The binder covers a patch of helices and loops on a CoA-binding protein from the Bacteroidota/Chlorobiota group, where nonpolar side chains lie among charged ones and exposed backbone.

Target sequence, possibly one domain of the protein: MGMKDILEKVNTIAVIGFSGDSNRPSNIIGKYLSEKGYKVYGVNPNLWRKKVDDVNIVKRISKLPEKIDLFNIFRNPEFLPEVVQEIAALPYKPHAIWTQLGVINAKAKAFAEENGIKYIEDECIYLIHRNEFK

Starting minibinder, 77 residues: SLEEKFKQFLRPDGSPLFALIFNEIIVAHREGNPDIKDVVEFMRLMLKKYGVDVSEMKSWYPKSDYDKFVELLEKYS

Predicted starting complex, target first:
């Protein structure tokens, strides 16, 4: 199942490392996805706002109020194994984990795939969506 | 003009979405896109116009991508 097919299937997206700063990539891209009709949550333990534009904020993955189809990750690559372990521990399986440009961690990727989770690594979801869904 | 060509990277008030231009540069480099010179020039134009030092973007990206971005800004200047 390719990147376009995933984007056609998913409805709920959690942006891991979502920023309240409108200059940062996770803010801009999360807003883009929301504007394109996805239901977008932001996950950031250090963001005290409950909502930024149309993006609802929670402090951790376990606090997401519904099943998440796609996890889009903007965290420092060092933390990817921990993040993927948290996702794999959910009582459901997302359609995909999708890491942003430069967010590369071979251990995290291997672990996700060993748990049957589709893993898109080092790809910009904005660029893929813009190019596929003009 | 470069601003017309890269209008999709501008907010309605004309201010640039620097993070998207950064992403465009990285991917253009990876794919050998001939437009890379123009998108790098557009980034430089916007950094100058808005008085933004490229080092302000350092914390927005993993170090390897930020270093590549700085390299590309120099290469296509």
């Amino acid at each position: 199942m390719g990147m376009k097919d995933i984007l056609e299937k998913v409805n709920t997206i959690a942006v891991i490392g979502f920023s309240g700063d409108s200059n940062r990539p996770s803010n801009i891209i999360g807003k883009y996805l929301s504007e394109k009709g996805y239901k977008v949550y932001g996950v950031n333990p250090n963001l005290w706002r409950k909502k930024v534009d149309d993006v609802n904020i929670v402090k951790r993955i376990s606090k997401l109020p519904e099943k998440i189809d796609l996890f889009n990750i903007f965290r420092n690559p060092e933390f990817l194994p921990e993040v993927v372990q948290e996702i794999a521990a959910l009582p459901y399986k997302p359609h995909a984990i999708w890491t942003q440009l430069g967010v590369i961690n071979a251990k995290a990727k291997a672990f996700a795939e060993e748990n049957g989770i589709k893993y898109i690594e080092d790809e910009c979801i904005y660029l893929i969506h813009r190019n596929e869904f003009k | 003009s470069l601003e017309e060509k890269f209008k999709q990277f501008l907010r309605p008030d004309g201010s640039p979405l620097f993070a998207l231009i950064f992403n465009e540069i990285i991917v253009a480099h990876r794919e050998g896109n001939p437009d890379i010179k123009d998108v790098v020039e557009f980034m430089r134009l916007m950094l100058k116009k808005y008085g933004v030092d490229v080092s302000e973007m350092k914390s927005w990206y993993p170090k390897s991508d930020y270093d590549k971005f700085v390299e590309l800004l120099e290469k296509y200047s």

All structures here are computed, and every verdict on binding is a prediction rather than a measurement. Each variant carries one binder mutation and is compared with the baseline, the best design so far.

## Position 61

Binder Tyr61, in a loop, rests on target Pro25. What does changing tyrosine 61 to arginine do?

Result: The variant ranks far worse, with no reliable placement on the target. A flexible, charged chain is probably a poor substitute for an aromatic ring against proline.

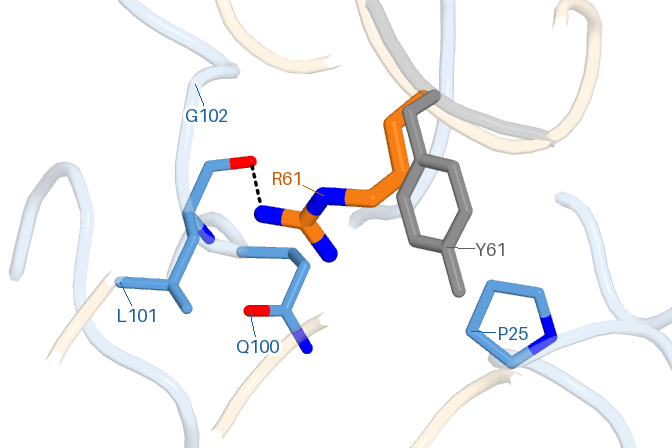
Tyrosine 61 to arginine near target Pro25, Leu101 and Gly102, with the old side chain gray, the new orange and target residues blue. These views use one predicted model apiece and draw its polar contacts as dashes; the text follows the consensus of the predictions, so the two can differ.

## Position 24

Binder Glu24, on helix 2, forms a salt bridge with target Arg130. How does glutamate 24 to methionine fare?

Result: It ranks worse. Met24 only grazes target Leu127. Binder Gln8 gains a hydrogen bond to Arg130, but binder Trp60 loses contact with target Pro25, so the long nonpolar chain may unsettle the fit.

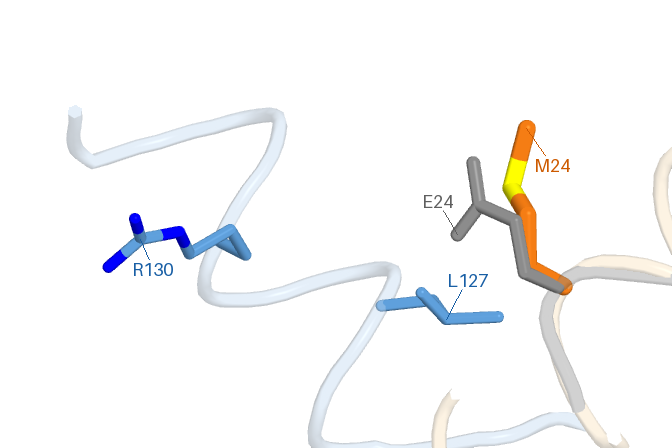
Glutamate 24 to methionine beside target Leu127 and Arg130.

## Position 11

From a loop, binder Arg11 hydrogen-bonds to the backbone of target Ser22. What follows from mutating arginine 11 to glutamine?

Result: The mutation is predicted to be very damaging, and the complex becomes uncertain. Glutamine can donate hydrogen bonds but may lack the necessary reach or charge.

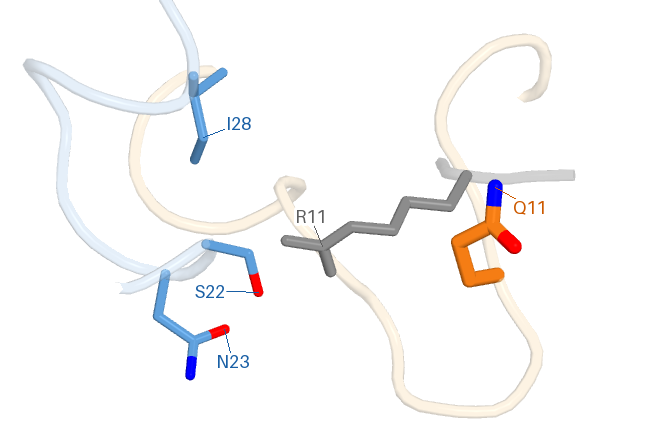
Arginine 11 to glutamine, overlaid on the baseline pose, with target Ser22, Asn23 and Ile28.

## Position 19

Binder Ala19, on helix 2, sits against target Pro25. What is the effect of alanine 19 to leucine?

Result: This variant ranks far worse and finds no dependable binding position. The space that holds a methyl group is probably too tight for leucine.

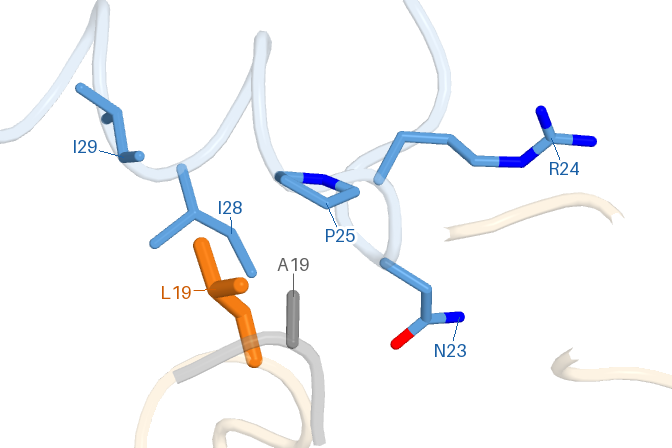
Alanine 19 to leucine near target Arg24, Pro25 and Ile28.

## Position 24 again

The baseline still pairs binder Glu24 with target Arg130. What about glutamate 24 to alanine?

Result: The change is predicted to be advantageous, and Ala24 enters the baseline. It hardly reaches target Leu127, but binder Gln8 now lies against Arg130 and hydrogen-bonds to both it and target Tyr126. Methionine also gave up the salt bridge, so alanine's advantage probably lies in its small size, which leaves Gln8 room.

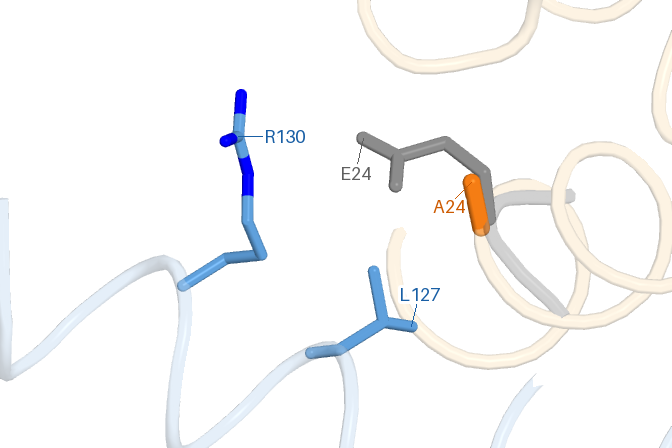
Glutamate 24 to alanine beside target Leu127 and Arg130.

## Position 20

On helix 2, binder Leu20 nestles among target Ile28, Ile29 and Tyr126. How does leucine 20 to phenylalanine compare?

Result: It ranks far worse, leaving the binder's placement in doubt. Both residues are hydrophobic, so the larger, rigid ring likely has the wrong shape.

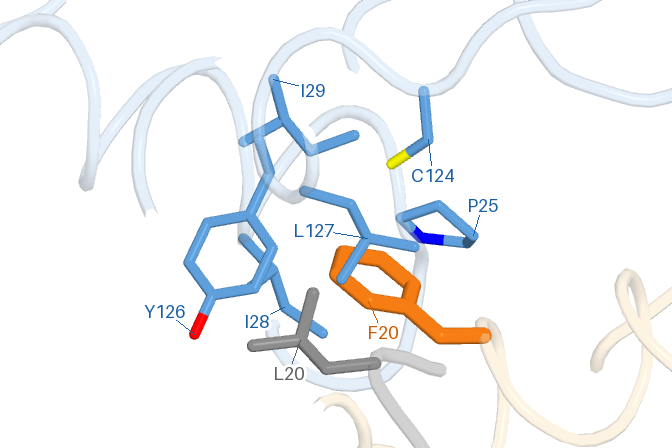
Leucine 20 to phenylalanine among target Ile28, Ile29 and Tyr126.

## Position 8

Binder Gln8, in a loop, hydrogen-bonds to target Tyr126 and Arg130. What happens with glutamine 8 to valine?

Result: The prediction is strongly damaging. Val8 still touches Arg130 but cannot make those hydrogen bonds, the likely cause. Binder Phe9 gains contact with Tyr126, while binder Arg11, Arg30 and Pro62 lose their links to target Asn23, Glu123 and Pro77, respectively.

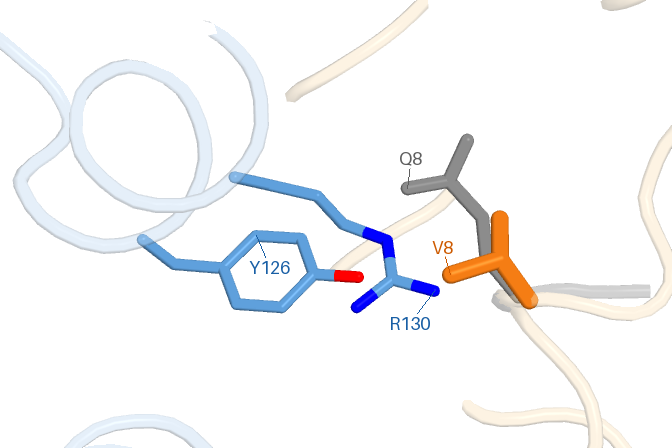
Glutamine 8 to valine beside target Tyr126 and Arg130.

## Position 30

Binder Arg30, on helix 2, forms salt bridges with target Asp122 and Glu123 and hydrogen-bonds to the Asp122 backbone. Where does arginine 30 to lysine rank?

Result: It ranks far worse, and no trustworthy complex emerges. Lysine keeps the charge, which suggests that arginine's broad, forked tip, able to engage several partners, matters here.

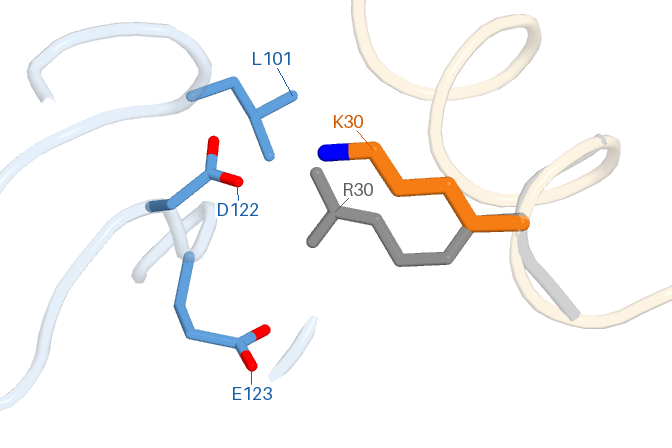
Arginine 30 to lysine, overlaid on the baseline pose, with target Leu101, Asp122 and Glu123.

## Position 17

Binder Leu17, in a loop, leans on target Ile28. What comes of leucine 17 to lysine?

Result: The variant ranks better, so Lys17 joins Ala24 in the baseline. The Ile28 contact persists, while binder Arg11 loses a hydrogen bond to target Asn23. The contacts do not explain the gain, though lysine may cover Ile28 with its carbon chain while exposing its charge to water.

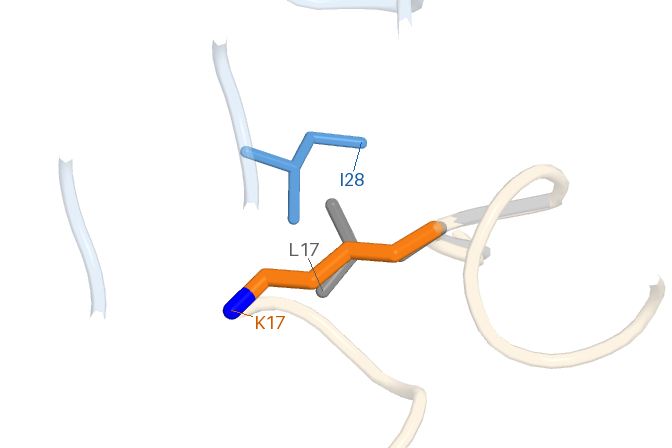
Leucine 17 to lysine beside target Ile28.

## Position 11 again

Binder Arg11 retains its hydrogen bond to the target's Ser22 backbone. How does arginine 11 to leucine perform?

Result: It is predicted to be highly damaging. Leu11 makes no stable contact with the target. Together with glutamine, this suggests that the site needs a long, charged donor.

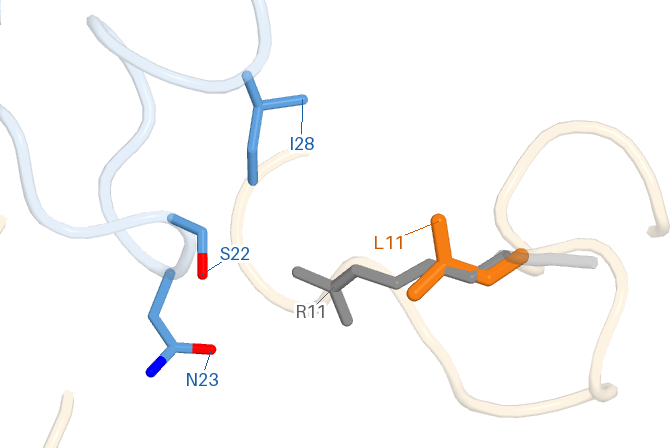
Arginine 11 to leucine near target Ser22, Asn23 and Ile28.

## Position 17 again

Binder Lys17 lies against target Ile28. What does lysine 17 to valine bring?

Result: The ranking is far worse, with no settled position for the binder. Leucine and lysine both reach Ile28, whereas valine may be too short, or its branching near the backbone may distort the loop.

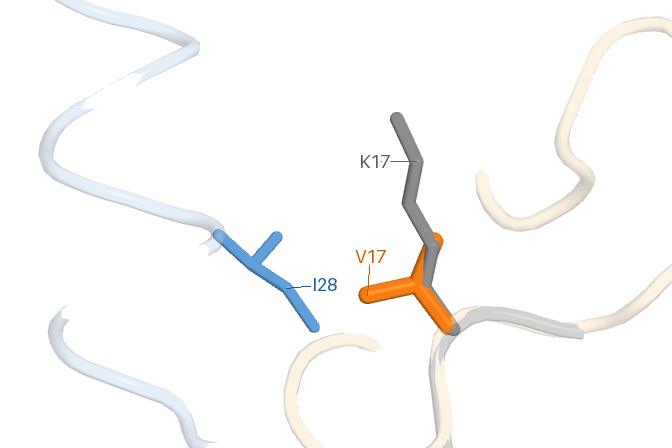
Lysine 17 to valine, overlaid on the baseline pose, with target Ile28.

## Position 60

Binder Trp60, on helix 4, spans target Asn23, Arg24 and Pro25. What is the outcome of tryptophan 60 to histidine?

Result: The variant ranks far worse, and its docking is unreliable. Histidine's smaller, more polar ring probably cannot cover the same stretch.

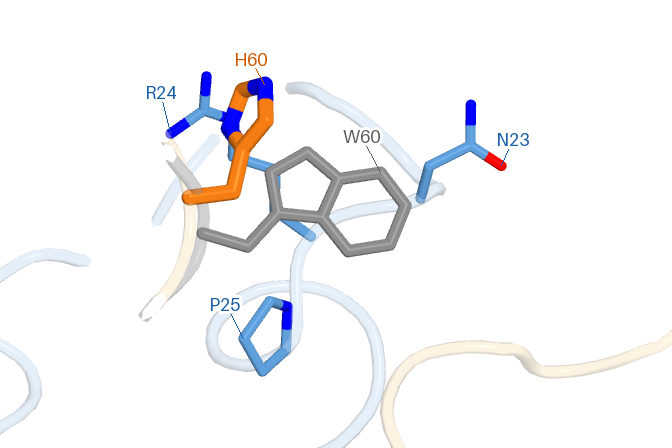
Tryptophan 60 to histidine, overlaid on the baseline pose, with target Asn23, Arg24 and Pro25.

## Position 19 again

Binder Ala19 still meets target Pro25. How does alanine 19 to leucine fare now that the baseline carries Lys17 and Ala24?

Result: Again it is predicted to be very damaging, without a credible complex. Those mutations apparently open no extra room beside Pro25.

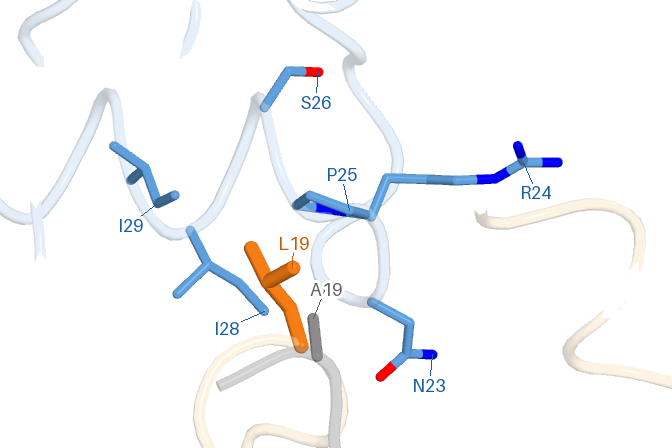
Alanine 19 to leucine near target Pro25, Ser26 and Ile28.

## Position 65

Binder Asp65, on helix 5, hydrogen-bonds to the backbone of target Gly102 and lies near target Asp122, which is also negative. What does aspartate 65 to leucine do?

Result: The mutation is predicted to be advantageous and is carried forward. Leu65 settles against target Leu101 and Gly102. Nonpolar contact and relief of charge repulsion probably outweigh losing both the hydrogen bond and binder Arg30's salt bridge to target Glu123.

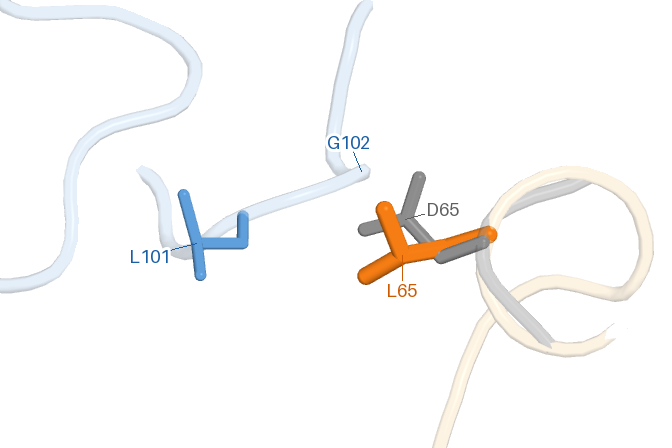
Aspartate 65 to leucine beside target Leu101 and Gly102.

## Position 61 again

Binder Tyr61 continues to cover target Pro25. What about tyrosine 61 to aspartate?

Result: It ranks far worse and yields no convincing complex. Charges of either sign have now fared badly here, suggesting that Pro25 prefers a broad, uncharged ring.

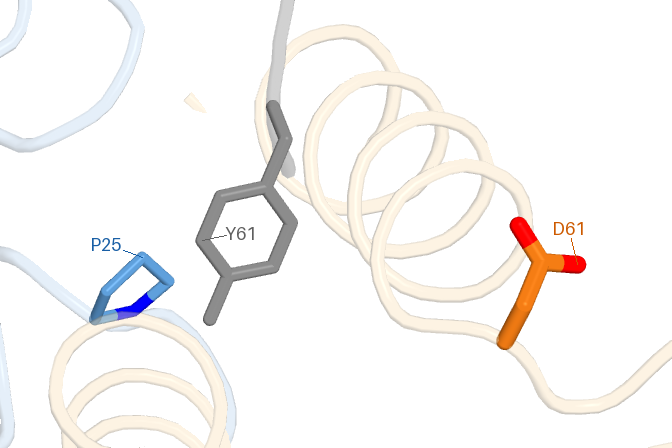
Tyrosine 61 to aspartate, overlaid on the baseline pose, with target Pro25.

## Position 59

Binder Ser59, on helix 4, hydrogen-bonds to target Arg24 through both side chain and backbone. How does serine 59 to alanine compare?

Result: The change is predicted to be tolerated, ranking about level, and the baseline keeps serine. Ala59 merely brushes Arg24, so these hydrogen bonds seem to add little, perhaps because water can replace them.

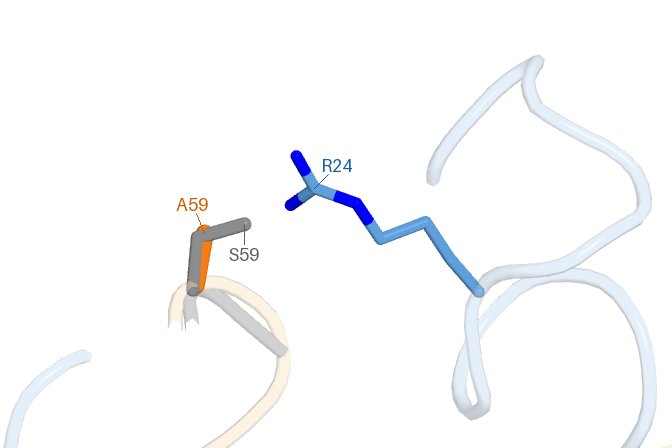
Serine 59 to alanine beside target Arg24.

## Position 62

Binder Pro62, in a loop, touches target Pro77 and Gly102. What follows from proline 62 to serine?

Result: The ranking is essentially unchanged, and proline stays. Ser62 only skims Gly102, and binder Ser59 loses its backbone hydrogen bond to target Arg24. These contacts appear dispensable.

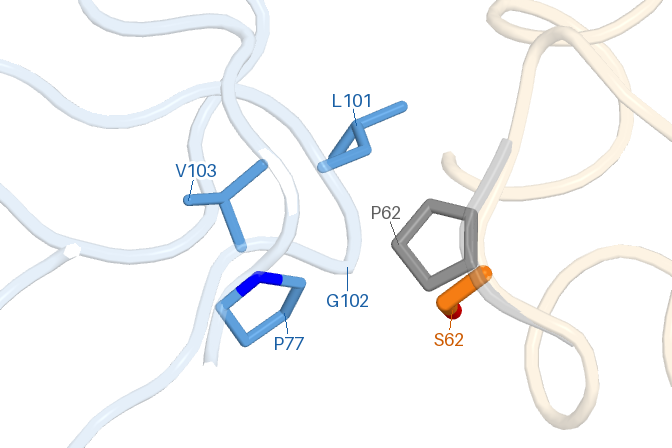
Proline 62 to serine near target Pro77, Gly102 and Val103.

## Position 20 again

Binder Leu20 remains against target Ile28, Ile29 and Tyr126. What is the effect of leucine 20 to arginine?

Result: This is predicted to be severely damaging. Arg20 touches Ile28 and Tyr126 but misses Ile29, and binder Gln8 loses its hydrogen bond to Tyr126. Taken with phenylalanine, this suggests the site needs both leucine's shape and its nonpolar character.

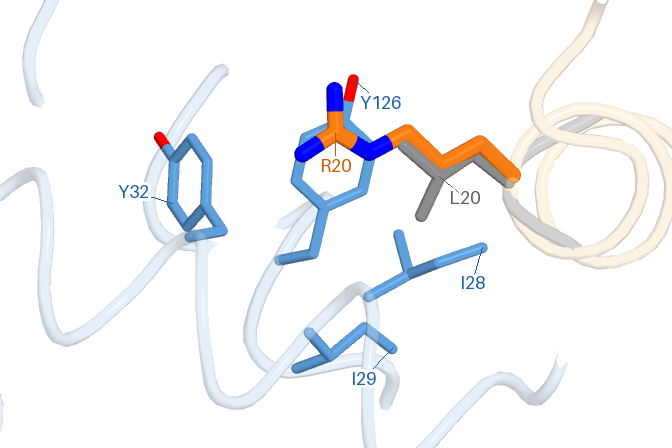
Leucine 20 to arginine among target Ile28, Ile29 and Tyr126.

## What this target wants

The best design combines glutamate 24 to alanine, leucine 17 to lysine and aspartate 65 to leucine. It ranks far better than the start, with a confidently predicted interface.

Final sequence: SLEEKFKQFLRPDGSPKFALIFNAIIVAHREGNPDIKDVVEFMRLMLKKYGVDVSEMKSWYPKSLYDKFVELLEKYS

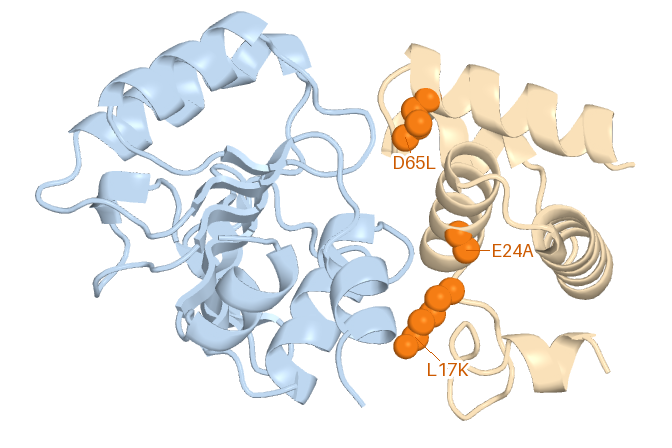
The final complex, with the target pale blue, the binder pale orange and side chains differing from the start as orange spheres.

The predictions favor a closely fitted nonpolar center. Around target Pro25, the binder does best with small Ala19 and aromatic Trp60 and Tyr61, while binder Leu20 suits target Ile28, Ile29 and Tyr126. Target Leu101 is covered by binder Leu65, along with Asn23, Ile26 and Val27, which were not varied.

Around that center, they favor specific polar partners: binder Arg11 for the target's Ser22 backbone, Arg30 for target Asp122, and Gln8 for target Tyr126 and Arg130. Binder position 24 does best small, and position 17 with lysine's long chain beside target Ile28. Positions 59 and 62 each tolerate the substitution tried.

The predictions argue against extra bulk at binder positions 19 and 20, charge at 20 or 61, a smaller ring at 60, valine at 8 or 17, shortening the arginines at 11 and 30, and an acid at 65 near target Asp122.